# Fitting a minibinder to a Corynebacterium nitroreductase domain

A surface that mixes charged and nonpolar groups poses a double problem: a partner must cover the greasy patches without stripping water from charges that it cannot pair. The site studied here, on a nitroreductase domain-containing protein from Corynebacterium, combined acidic loops with helices bearing both basic and hydrophobic side chains. Its partner was an 85-residue minibinder with two helices and a C-terminal tail.

Target sequence: MTSTNKYSEFIRSRHSPRAFLPEPMPVEDIKQVLLDAQSAPSNSNTQPWDVHLVGGEKLKELSAALIKEFDTNGLSPDFTTDYGEGIHPKRSQELAAKMYGLLGIEREDKAGRVEFIRENLRFFGAPHAVLLFIPPMGDRIRAAFDQGTYTENFLLSLEAHGYHGIPQGMISLIAPTAREFLGVDEDYKLVTAITFGKADESSPVFKTNPGRAPLSETVTVHGIDGLDLD

Starting binder sequence: GKSDEELDAMLATNFVVLKEFDKAFAAFMDKGLALRKQLKKAKKDGSSDAKVASIEAQIAKNKAEYEPVRIGHFDYDLDNHVDII

Folding the sequences together gives this model.
Amino acid sequence: MTSTNKYSEFIRSRHSPRAFLPEPMPVEDIKQVLLDAQSAPSNSNTQPWDVHLVGGEKLKELSAALIKEFDTNGLSPDFTTDYGEGIHPKRSQELAAKMYGLLGIEREDKAGRVEFIRENLRFFGAPHAVLLFIPPMGDRIRAAFDQGTYTENFLLSLEAHGYHGIPQGMISLIAPTAREFLGVDEDYKLVTAITFGKADESSPVFKTNPGRAPLSETVTVHGIDGLDLD
Amino acid sequence: GKSDEELDAMLATNFVVLKEFDKAFAAFMDKGLALRKQLKKAKKDGSSDAKVASIEAQIAKNKAEYEPVRIGHFDYDLDNHVDII
């Protein structure tokens, strides 16, 4: 018998849509998602997630500001954006090829790919987003790790309540504009955003499934006999 | 689509180019941080308007010198299929 159960199936079912319905979530549901995300573990319980929740007209204003900055000056991230060498950029390229293929955007269609960046900056039509900042501390490696646990709890809570979300790295690539808009000190770093609401299930990219590498590509076993990763 | 060898060659080339963009970015950020610390200290210490303006001009110069590199990095990503989806 498999070790899979309904909670395991639920964890594996989560995916990141790139098209949303515009209807806002009930505020009680938003609060519940925030409470669930807040339970995430962190190093020494430091909870280094400075969360800015944006919706309604403010989200439209933020979108306009991000698009204006993008169109005028391009991207200004708080961190390096390369994926190194070898398999990691290859996996990224494979996702990009799949996504653009579903959208009918040819690889050479530079204008089409730029317009998809603008769709990211419209939050894929979603009614809500959170922008996640790290306060100034050390080299921030552990704080960024801790925001990953917060983000995954947030995404799982959305799914549990009948909603969807996407951790949206593109928003973090226009960081100074986001800080100015939200009144965040320039020494804070924008790591990611979560765009969320009800997914538009009619979109051709609703269930873009990038897959996952086999366990043997990411896991090395030391001292456990009989664990077959295949 | 590209063969696996063609994709690997493209990604290897991208890695070399992107490392140079990373170096330029790090230098820009380090200089910017140092200048902003100087600016905060000058304002806290009540330094002259001329001293404050000089530091602000250096911040603007650092940004202006990085601007073509920043644009070139984005153009490179678009032209060489370095996408963030």
């Amino acid at each position: 018998m498999t070790s899979t159960n309904k909670y395991s199936e639920f964890i594996r079912s989560r995916h990141s849509p790139r098209a949303f319905l515009p209807e806002p979530m009930p505020v009680e549901d938003i609060k519940q998602v925030l409470l669930d995300a807040q339970s995430a573990p962190s190093n020494s319980n430091t909870q280094p997630w400075d969360v800015h929740l944006v919706g309604g007209e403010k989200l439209k204003e933020l979108s306009a500001a991000l698009i204006k900055e993008f169109d005028t000056n391009g991207l200004s991230p708080d961190f390096t954006t390369d994926y190194g060498e070898g398999i990691h950029p290859k996996r990224s390229q494979e996702l990009a090829a799949k996504m653009y293929g579903l959208l009918g955007i040819e690889r050479e269609d530079k204008a089409g790919r730029v317009e998809f960046i603008r769709e990211n900056l419209r939050f894929f039509g979603a009614p809500h987003a959170v922008l996640l900042f790290i306060p100034p501390m050390g080299d921030r490696i552990r704080a960024a790790f801790d925001q990953g646990t917060y983000t995954e709890n947030f995404l799982l809570s959305l799914e549990a309540h009948g909603y969807h979300g996407i951790p949206q790295g593109m928003i973090s690539l226009i960081a100074p504009t986001a800080r100015e808009f939200l009144g965040v000190d320039e020494d804070y770093k924008l790591v990611t955003a979560i765009t969320f609401g009800k997914a538009d299930e009619s979109s051709p990219v609703f269930k873009t499934n990038p897959g996952r590498a086999p366990l043997s590509e990411t896991v090395t076993v030391h001292g456990i006999d009989g664990l077959d990763l295949d | 689509g590209k063969s696996d060898e063609e994709l690997d060659a493209m990604l290897a080339t991208n890695f070399v180019v992107l490392k140079e963009f990373d170096k330029a970015f790090a230098a820009f950020m380090d200089k910017g941080l140092a200048l902003r610390k100087q600016l905060k200290k000058a304002k806290k210490d009540g330094s002259s308007d001329a001293k404050v303006a000089s530091i602000e001009a250096q911040i603007a110069k650092n940004k202006a010198e990085y601007e073509p590199v920043r644009i070139g990095h984005f153009d490179y990503d678009l032209d060489n299929h370095v996408d963030i989806i």

All structures and effects came from computational assessment of the interface, with nothing measured by experiment. Each variant carried mutations in the binder and was compared with the baseline, the best design up to that point.

## D4→G/F15→R

Predicted binding was weaker with D4→G/F15→R. In the first helix, D4 had only grazed target K90, while F15 had rested on target G84 and E85. The variant could not be placed reliably, so losing the ring's packing and loosening the helix with glycine were only possible explanations.

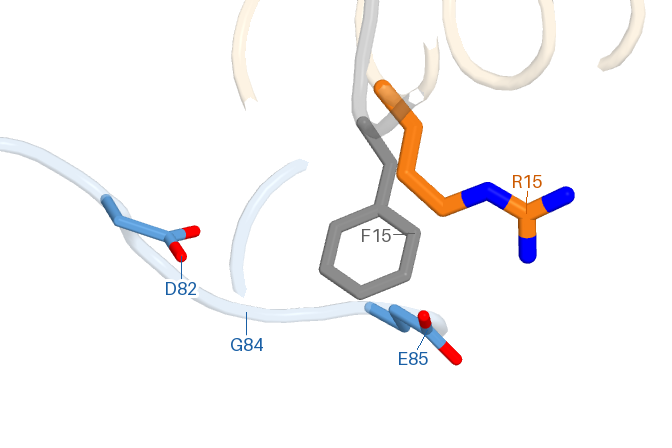
F15→R beside target D82, G84 and E85, with the old side chain gray, the new one orange and target residues blue. The close-ups each come from a single predicted structure, whose polar contacts are dashed; only those that persist from model to model count as bonds in the text.

## L78→E/D79→L

The L78→E/D79→L variant came out behind in the prediction and had no dependable binding geometry. In the second helix, L78 had lain against target K110 and V114, and D79 had formed a salt bridge with that lysine. Reversing the order of nonpolar and acidic residues probably mismatched both with their surroundings.

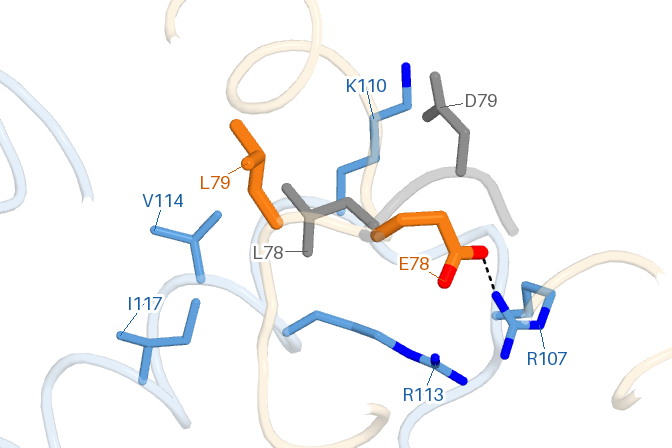
L78→E/D79→L near target K110, R113 and V114.

## K40→A/F74→M

Computed binding went down with K40→A/F74→M. Alanine could not replace the salt bridge from K40 to target D187, and flexible methionine replaced a ring that had nestled against target F70, L75 and I117. Either change might have been responsible, since the modelled complex was too uncertain to interpret.

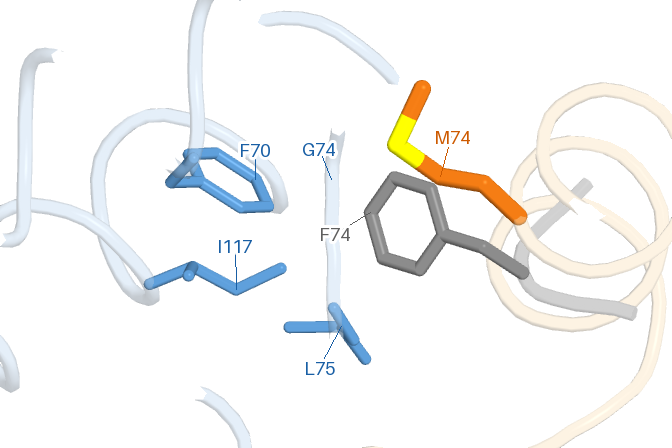
F74→M beside target F70, G74, L75 and I117.

## L18→N/K40→N/D83→W

With L18→N/K40→N/D83→W, predicted binding was weaker, and no trustworthy arrangement emerged. L18 had touched target D82, K40 had paired with target D187, and D83 in the tail had lain against target Y100. Lost packing, lost charge or crowding by tryptophan could each have contributed.

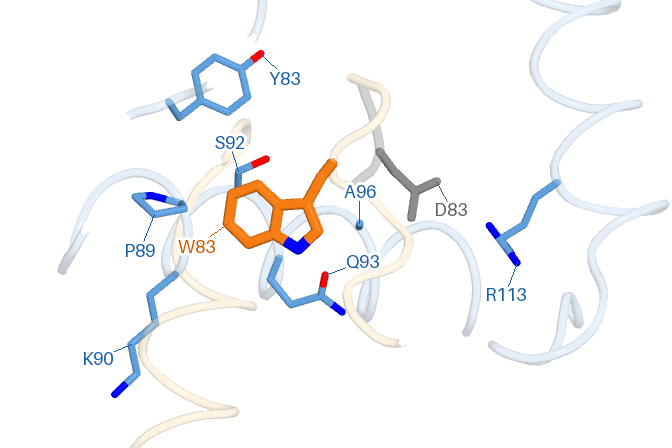
D83→W, overlaid on the earlier design's pose, near target Y83, S92, Q93 and A96.

## K2→L/E67→L/D77→M

Predicted binding was stronger with K2→L/E67→L/D77→M, which became the baseline. In the second helix, D77 had lacked a steady partner, whereas M77 reached target L75 and T81. L67 settled against target N73, which glutamate had only brushed, and L2 near the N-terminus made glancing contact with target R107.

Trading poorly engaged acids for nonpolar side chains plausibly added buried surface at little cost in desolvation. Contacts along the first helix also shifted, however, and no single mutation could be credited.

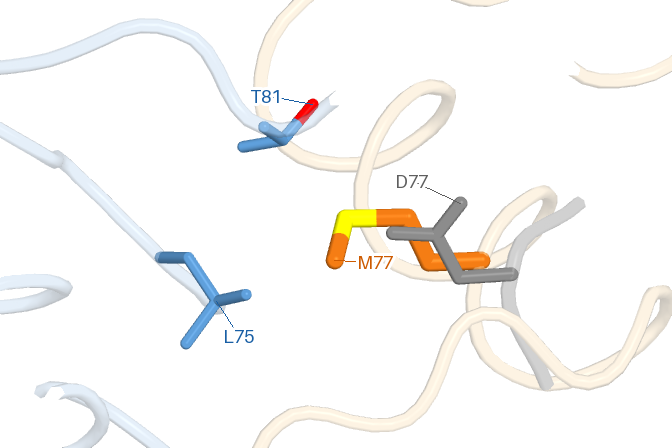
D77→M beside target L75 and T81.

## L2→Y/D22→Q/D83→F

The combination L2→Y/D22→Q/D83→F came out behind in the prediction. Y2 gained a hydrogen bond to target R107, and Q22 removed a negative charge near target D82. In the baseline, however, D83 had hydrogen-bonded to target Y100 and shared a backbone hydrogen bond with target Y83. Phenylalanine kept neither and scarcely met the target, while binder H73 lost its hydrogen bond to target T81. These losses apparently outweighed the gains.

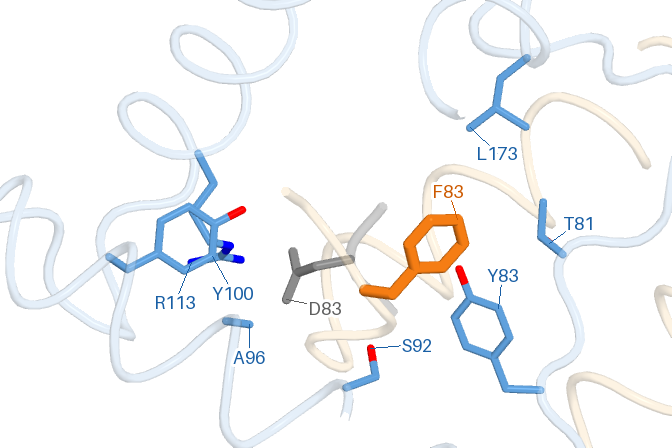
D83→F among target Y83, S92, A96 and Y100.

## F15→H/F74→L

Computed binding went up with F15→H/F74→L, and both mutations were carried forward. H15 preserved the ring's contacts with target D82, G84 and E85 and added a hydrogen bond to D82. Being both flat and polar, histidine seemed well matched to this acidic loop. L74 stayed against target F70 and L75, exchanging target I117 for G74, and binder D22 gained a hydrogen bond to target T80. The share due to each mutation was unresolved.

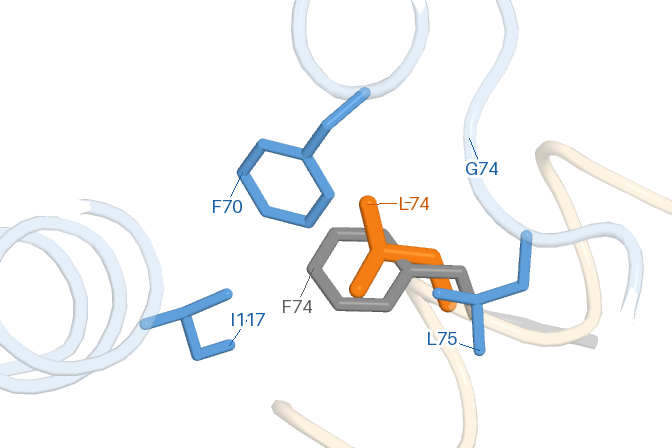
F74→L beside target F70, G74, L75 and I117.

## I84→Y/I85→F

I84→Y/I85→F left predicted binding about the same, and the baseline stood. At the tail's end, Y84 retained target Y83 and L173 but traded G169 and M170 for T81. F85 kept target L95, A96 and F116, adding M99, Y100 and a backbone hydrogen bond with target R18. Binder L7 meanwhile lost contact with target K90. There appeared to be room for rings here, but no net reward.

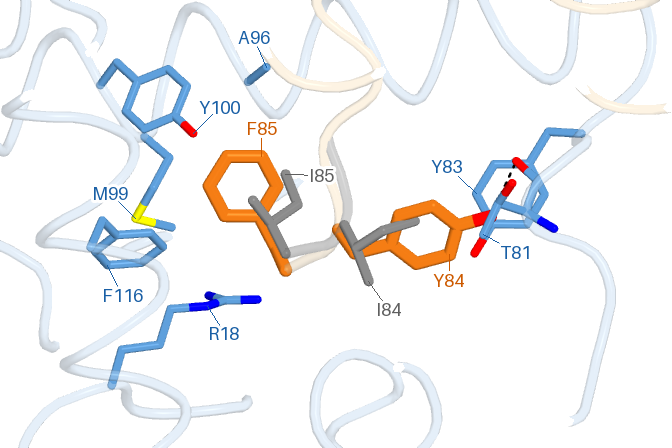
I84→Y/I85→F near target R18, Y83, M99, Y100 and F116.

## L11→I/H15→R

Predicted binding became weaker after L11→I/H15→R. I11 held target P89 and K90 but lost Q93, while R15 replaced histidine's hydrogen bond with salt bridges to target D82 and E85. Exposed ion pairs may have repaid little of the cost of ordering arginine, or β-branched isoleucine may have suited the helix less well.

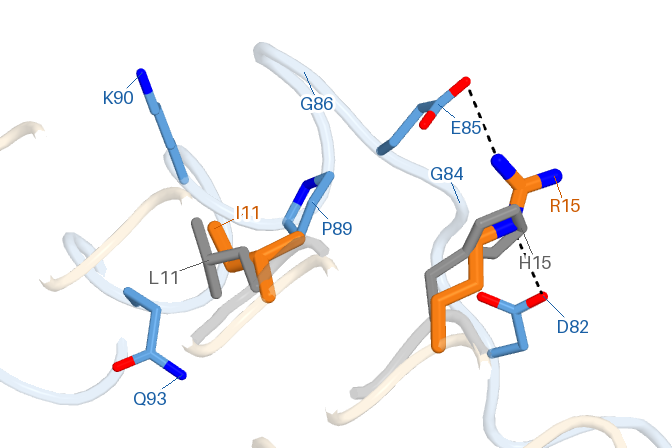
L11→I/H15→R along target D82, E85, P89, K90 and Q93.

## M10→E/H81→N

Computed binding was essentially unchanged by M10→E/H81→N, so neither mutation was kept. E10 formed a salt bridge with target R107, which methionine had hardly reached. In the tail, N81 remained against that arginine, giving up a backbone hydrogen bond with target Q93 and gaining a hydrogen bond to target R113. These polar exchanges may have cancelled.

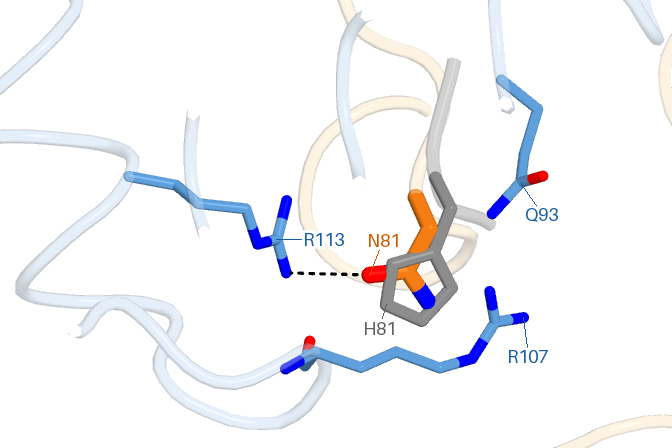
H81→N among target Q93, R107 and R113.

## A12→Q/L78→V

A12→Q/L78→V came out level in the prediction and was set aside. Q12, like alanine, merely skimmed target E85. V78 reproduced leucine's packing against target K110 and V114 and the backbone hydrogen bond with target R113, suggesting that a smaller aliphatic group sufficed.

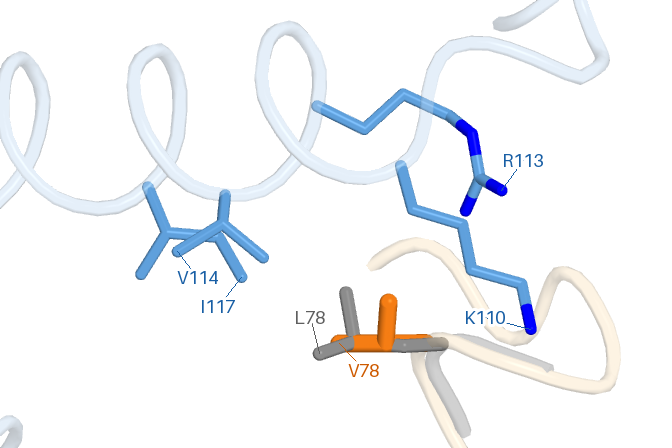
L78→V beside target K110, R113, V114 and I117.

## A12→L/K19→L

With A12→L/K19→L, computed binding held steady and the baseline was retained. L12 made fuller contact with target E85, while position 19 stayed at the fringe of target D82. Leucine probably had little to gain beside these carboxylates.

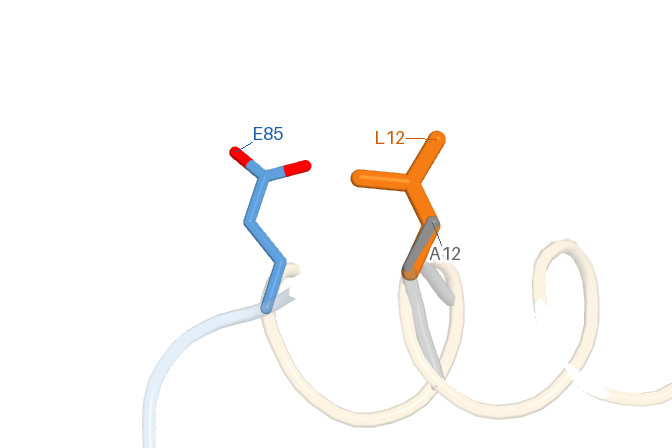
A12→L next to target E85.

## H15→F/L67→E/D79→K

Predicted binding was far weaker with H15→F/L67→E/D79→K, and the binder's placement became uncertain. Two mutations were reversions, removing the histidine bonded to target D82 and the leucine lying against target N73. The third put a positive charge where D79 had paired with target K110. Repulsion was a plausible contributor, though it was not tested alone.

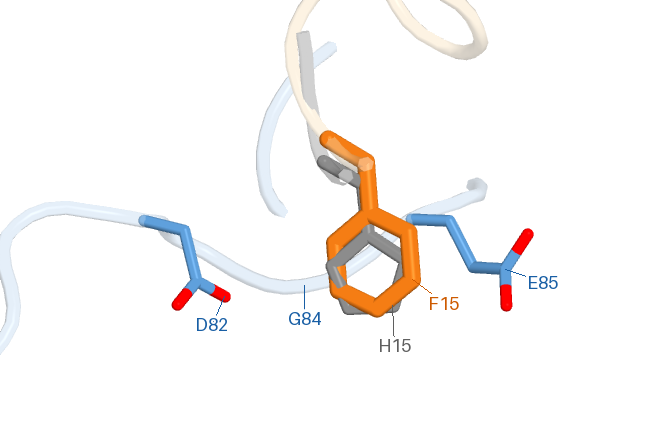
H15→F beside target D82, G84 and E85.

## H15→T/H81→D

Computed binding went down sharply with H15→T/H81→D. T15 still hydrogen-bonded to target D82, but its packing shrank to target G84 alone. D81 gained a salt bridge with target R107 and lost the backbone hydrogen bond with target Q93. Poorer coverage of the acidic loop may have mattered, but the contacts did not fully explain so large a fall.

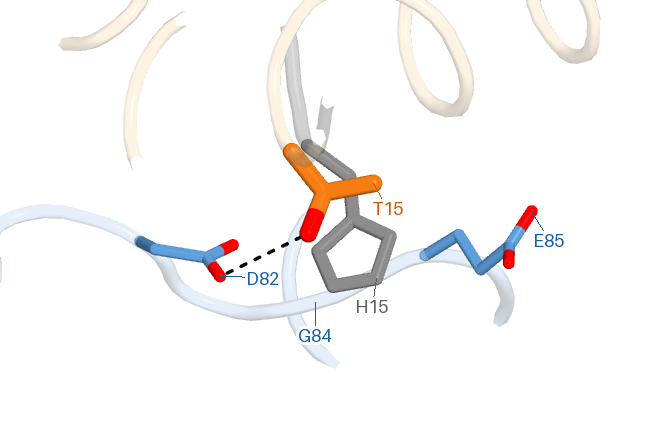
H15→T beside target D82, G84 and E85.

## I84→E/I85→L

I84→E/I85→L made no appreciable difference to predicted binding and was not adopted. E84 kept contact with target M170 and L173, presumably through its methylene groups, and hydrogen-bonded to target Y83. L85 reached the same wider set of target residues as phenylalanine had. The tail's end again appeared tolerant.

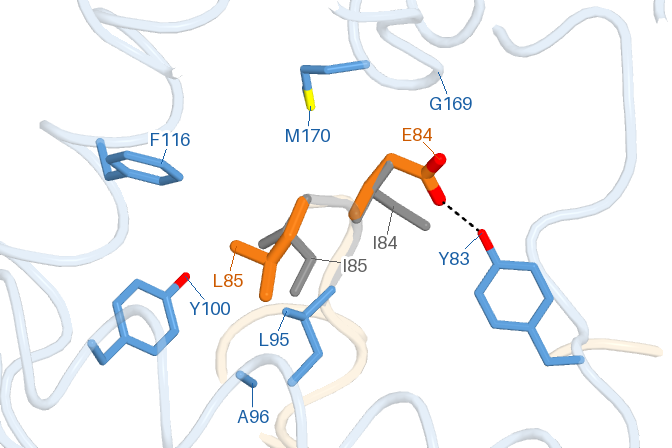
I84→E/I85→L among target Y83, L95, Y100, F116 and M170.

## L74→M/D75→W/L78→Y

The L74→M/D75→W/L78→Y variant fell behind in the prediction. M74 kept leucine's partners, W75 pressed against target K110 where aspartate had barely reached, and Y78 added target F70 and I117. The contacts gave no clear cause, although fitting larger side chains into neighboring turns could have introduced strain.

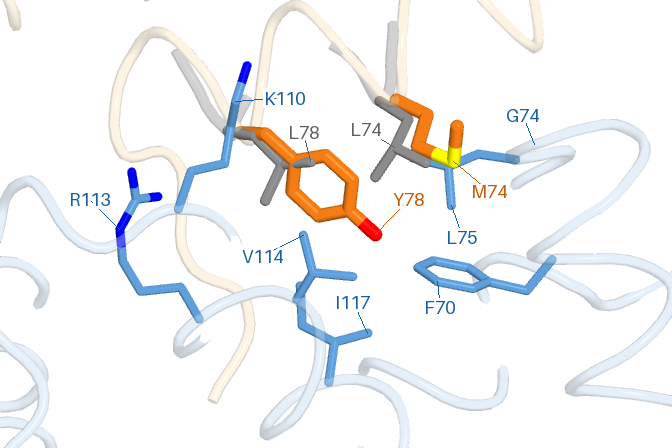
L74→M/L78→Y near target F70, L75, K110, V114 and I117.

## F25→S/D83→E

F25→S/D83→E came out ahead in the prediction and became the baseline. S25 kept target P77 but released D78, and farther along the first helix, M29 now met target P77 and P176 while L33 met target E186. Removing the ring may have let this helix settle closer. E83 retained aspartate's packing against target A96 and Y100 and its hydrogen bond to the tyrosine, and its longer reach might also have helped.

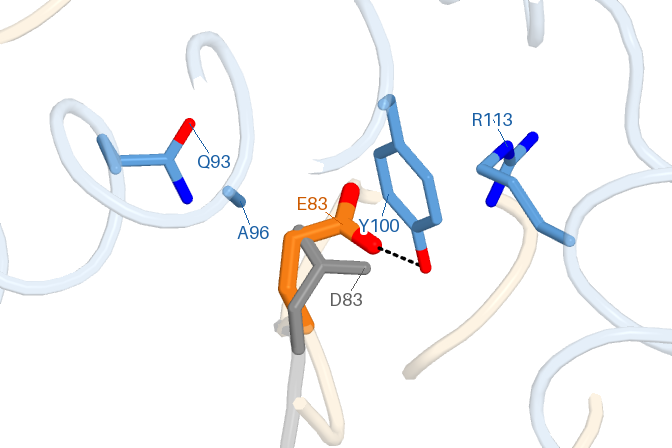
D83→E among target Q93, A96, Y100 and R113.

## L67→R/H81→N/E83→P

Predicted binding stayed about the same with L67→R/H81→N/E83→P, leaving the baseline in place. R67 replaced leucine's packing with hydrogen bonds to target N73 and the backbone of target T72, while N81 kept histidine's contacts. P83 lost the hydrogen bond to target Y100 but lay against target S92, Q93 and A96. New hydrogen bonds, including those from binder D22 to target T81, may have compensated.

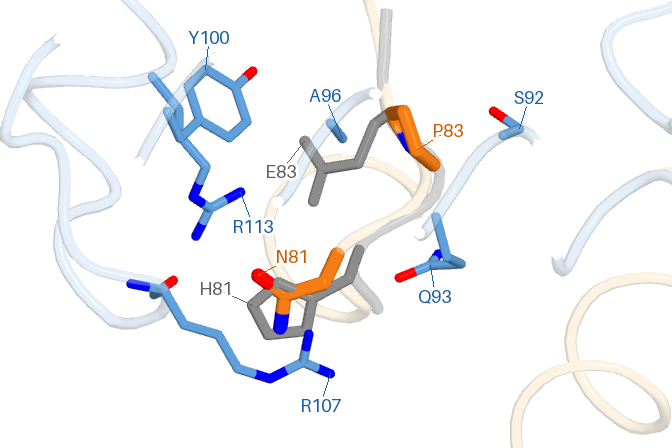
H81→N/E83→P near target S92, Q93, A96, Y100 and R107.

## The resulting design and the target's preferences

The best design carried K2→L/F15→H/F25→S/E67→L/F74→L/D77→M/D83→E. Its predicted binding was far stronger than that of the start, and its interface was modelled with confidence.

Final binder sequence: GLSDEELDAMLATNHVVLKEFDKASAAFMDKGLALRKQLKKAKKDGSSDAKVASIEAQIAKNKAEYLPVRIGHLDYMLDNHVEII

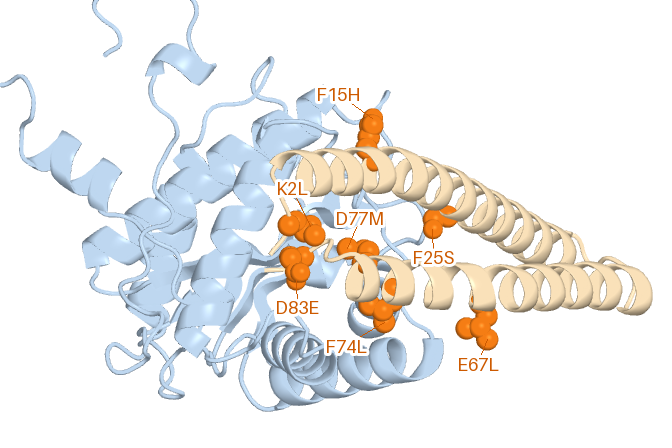
The final complex, with the target pale blue, the binder pale orange and side chains that differ from the start as orange spheres.

Because mutations always came in groups, the preferences at single positions remained inferences. On the binder's first helix, the predictions favored histidine at 15, which both covered the target's acidic loop and hydrogen-bonded to it. They also favored a small residue at 25, with M29 and L33 in contact beyond it. Leucines at 7 and 11 covered the region around target K90, and complementary charges lay toward either end: D8 faced target K90, while R36, K37 and K40 faced target E186 and D187.

On the second helix, the predictions favored moderately sized nonpolar side chains at 74, 77 and 78, facing target F70, L75, T81 and V114. The best designs had a nonacidic residue at 67 and an acid at 79 opposite target K110, with R70 and H73 hydrogen-bonding to the target loop. In the tail, glutamate at 83 suited target Y100, although proline was tolerated. Position 84 accepted varied chemistry, and 85 accepted each hydrophobic residue tried.

The predictions disfavored variants that removed the acid at 79, placed large aromatics at 78 or 83, put methionine at 74, or used arginine or threonine at 15. Extra salt bridges and extra bulk were unreliable guides, and computed binding was best where modest packing accompanied well-placed polar groups.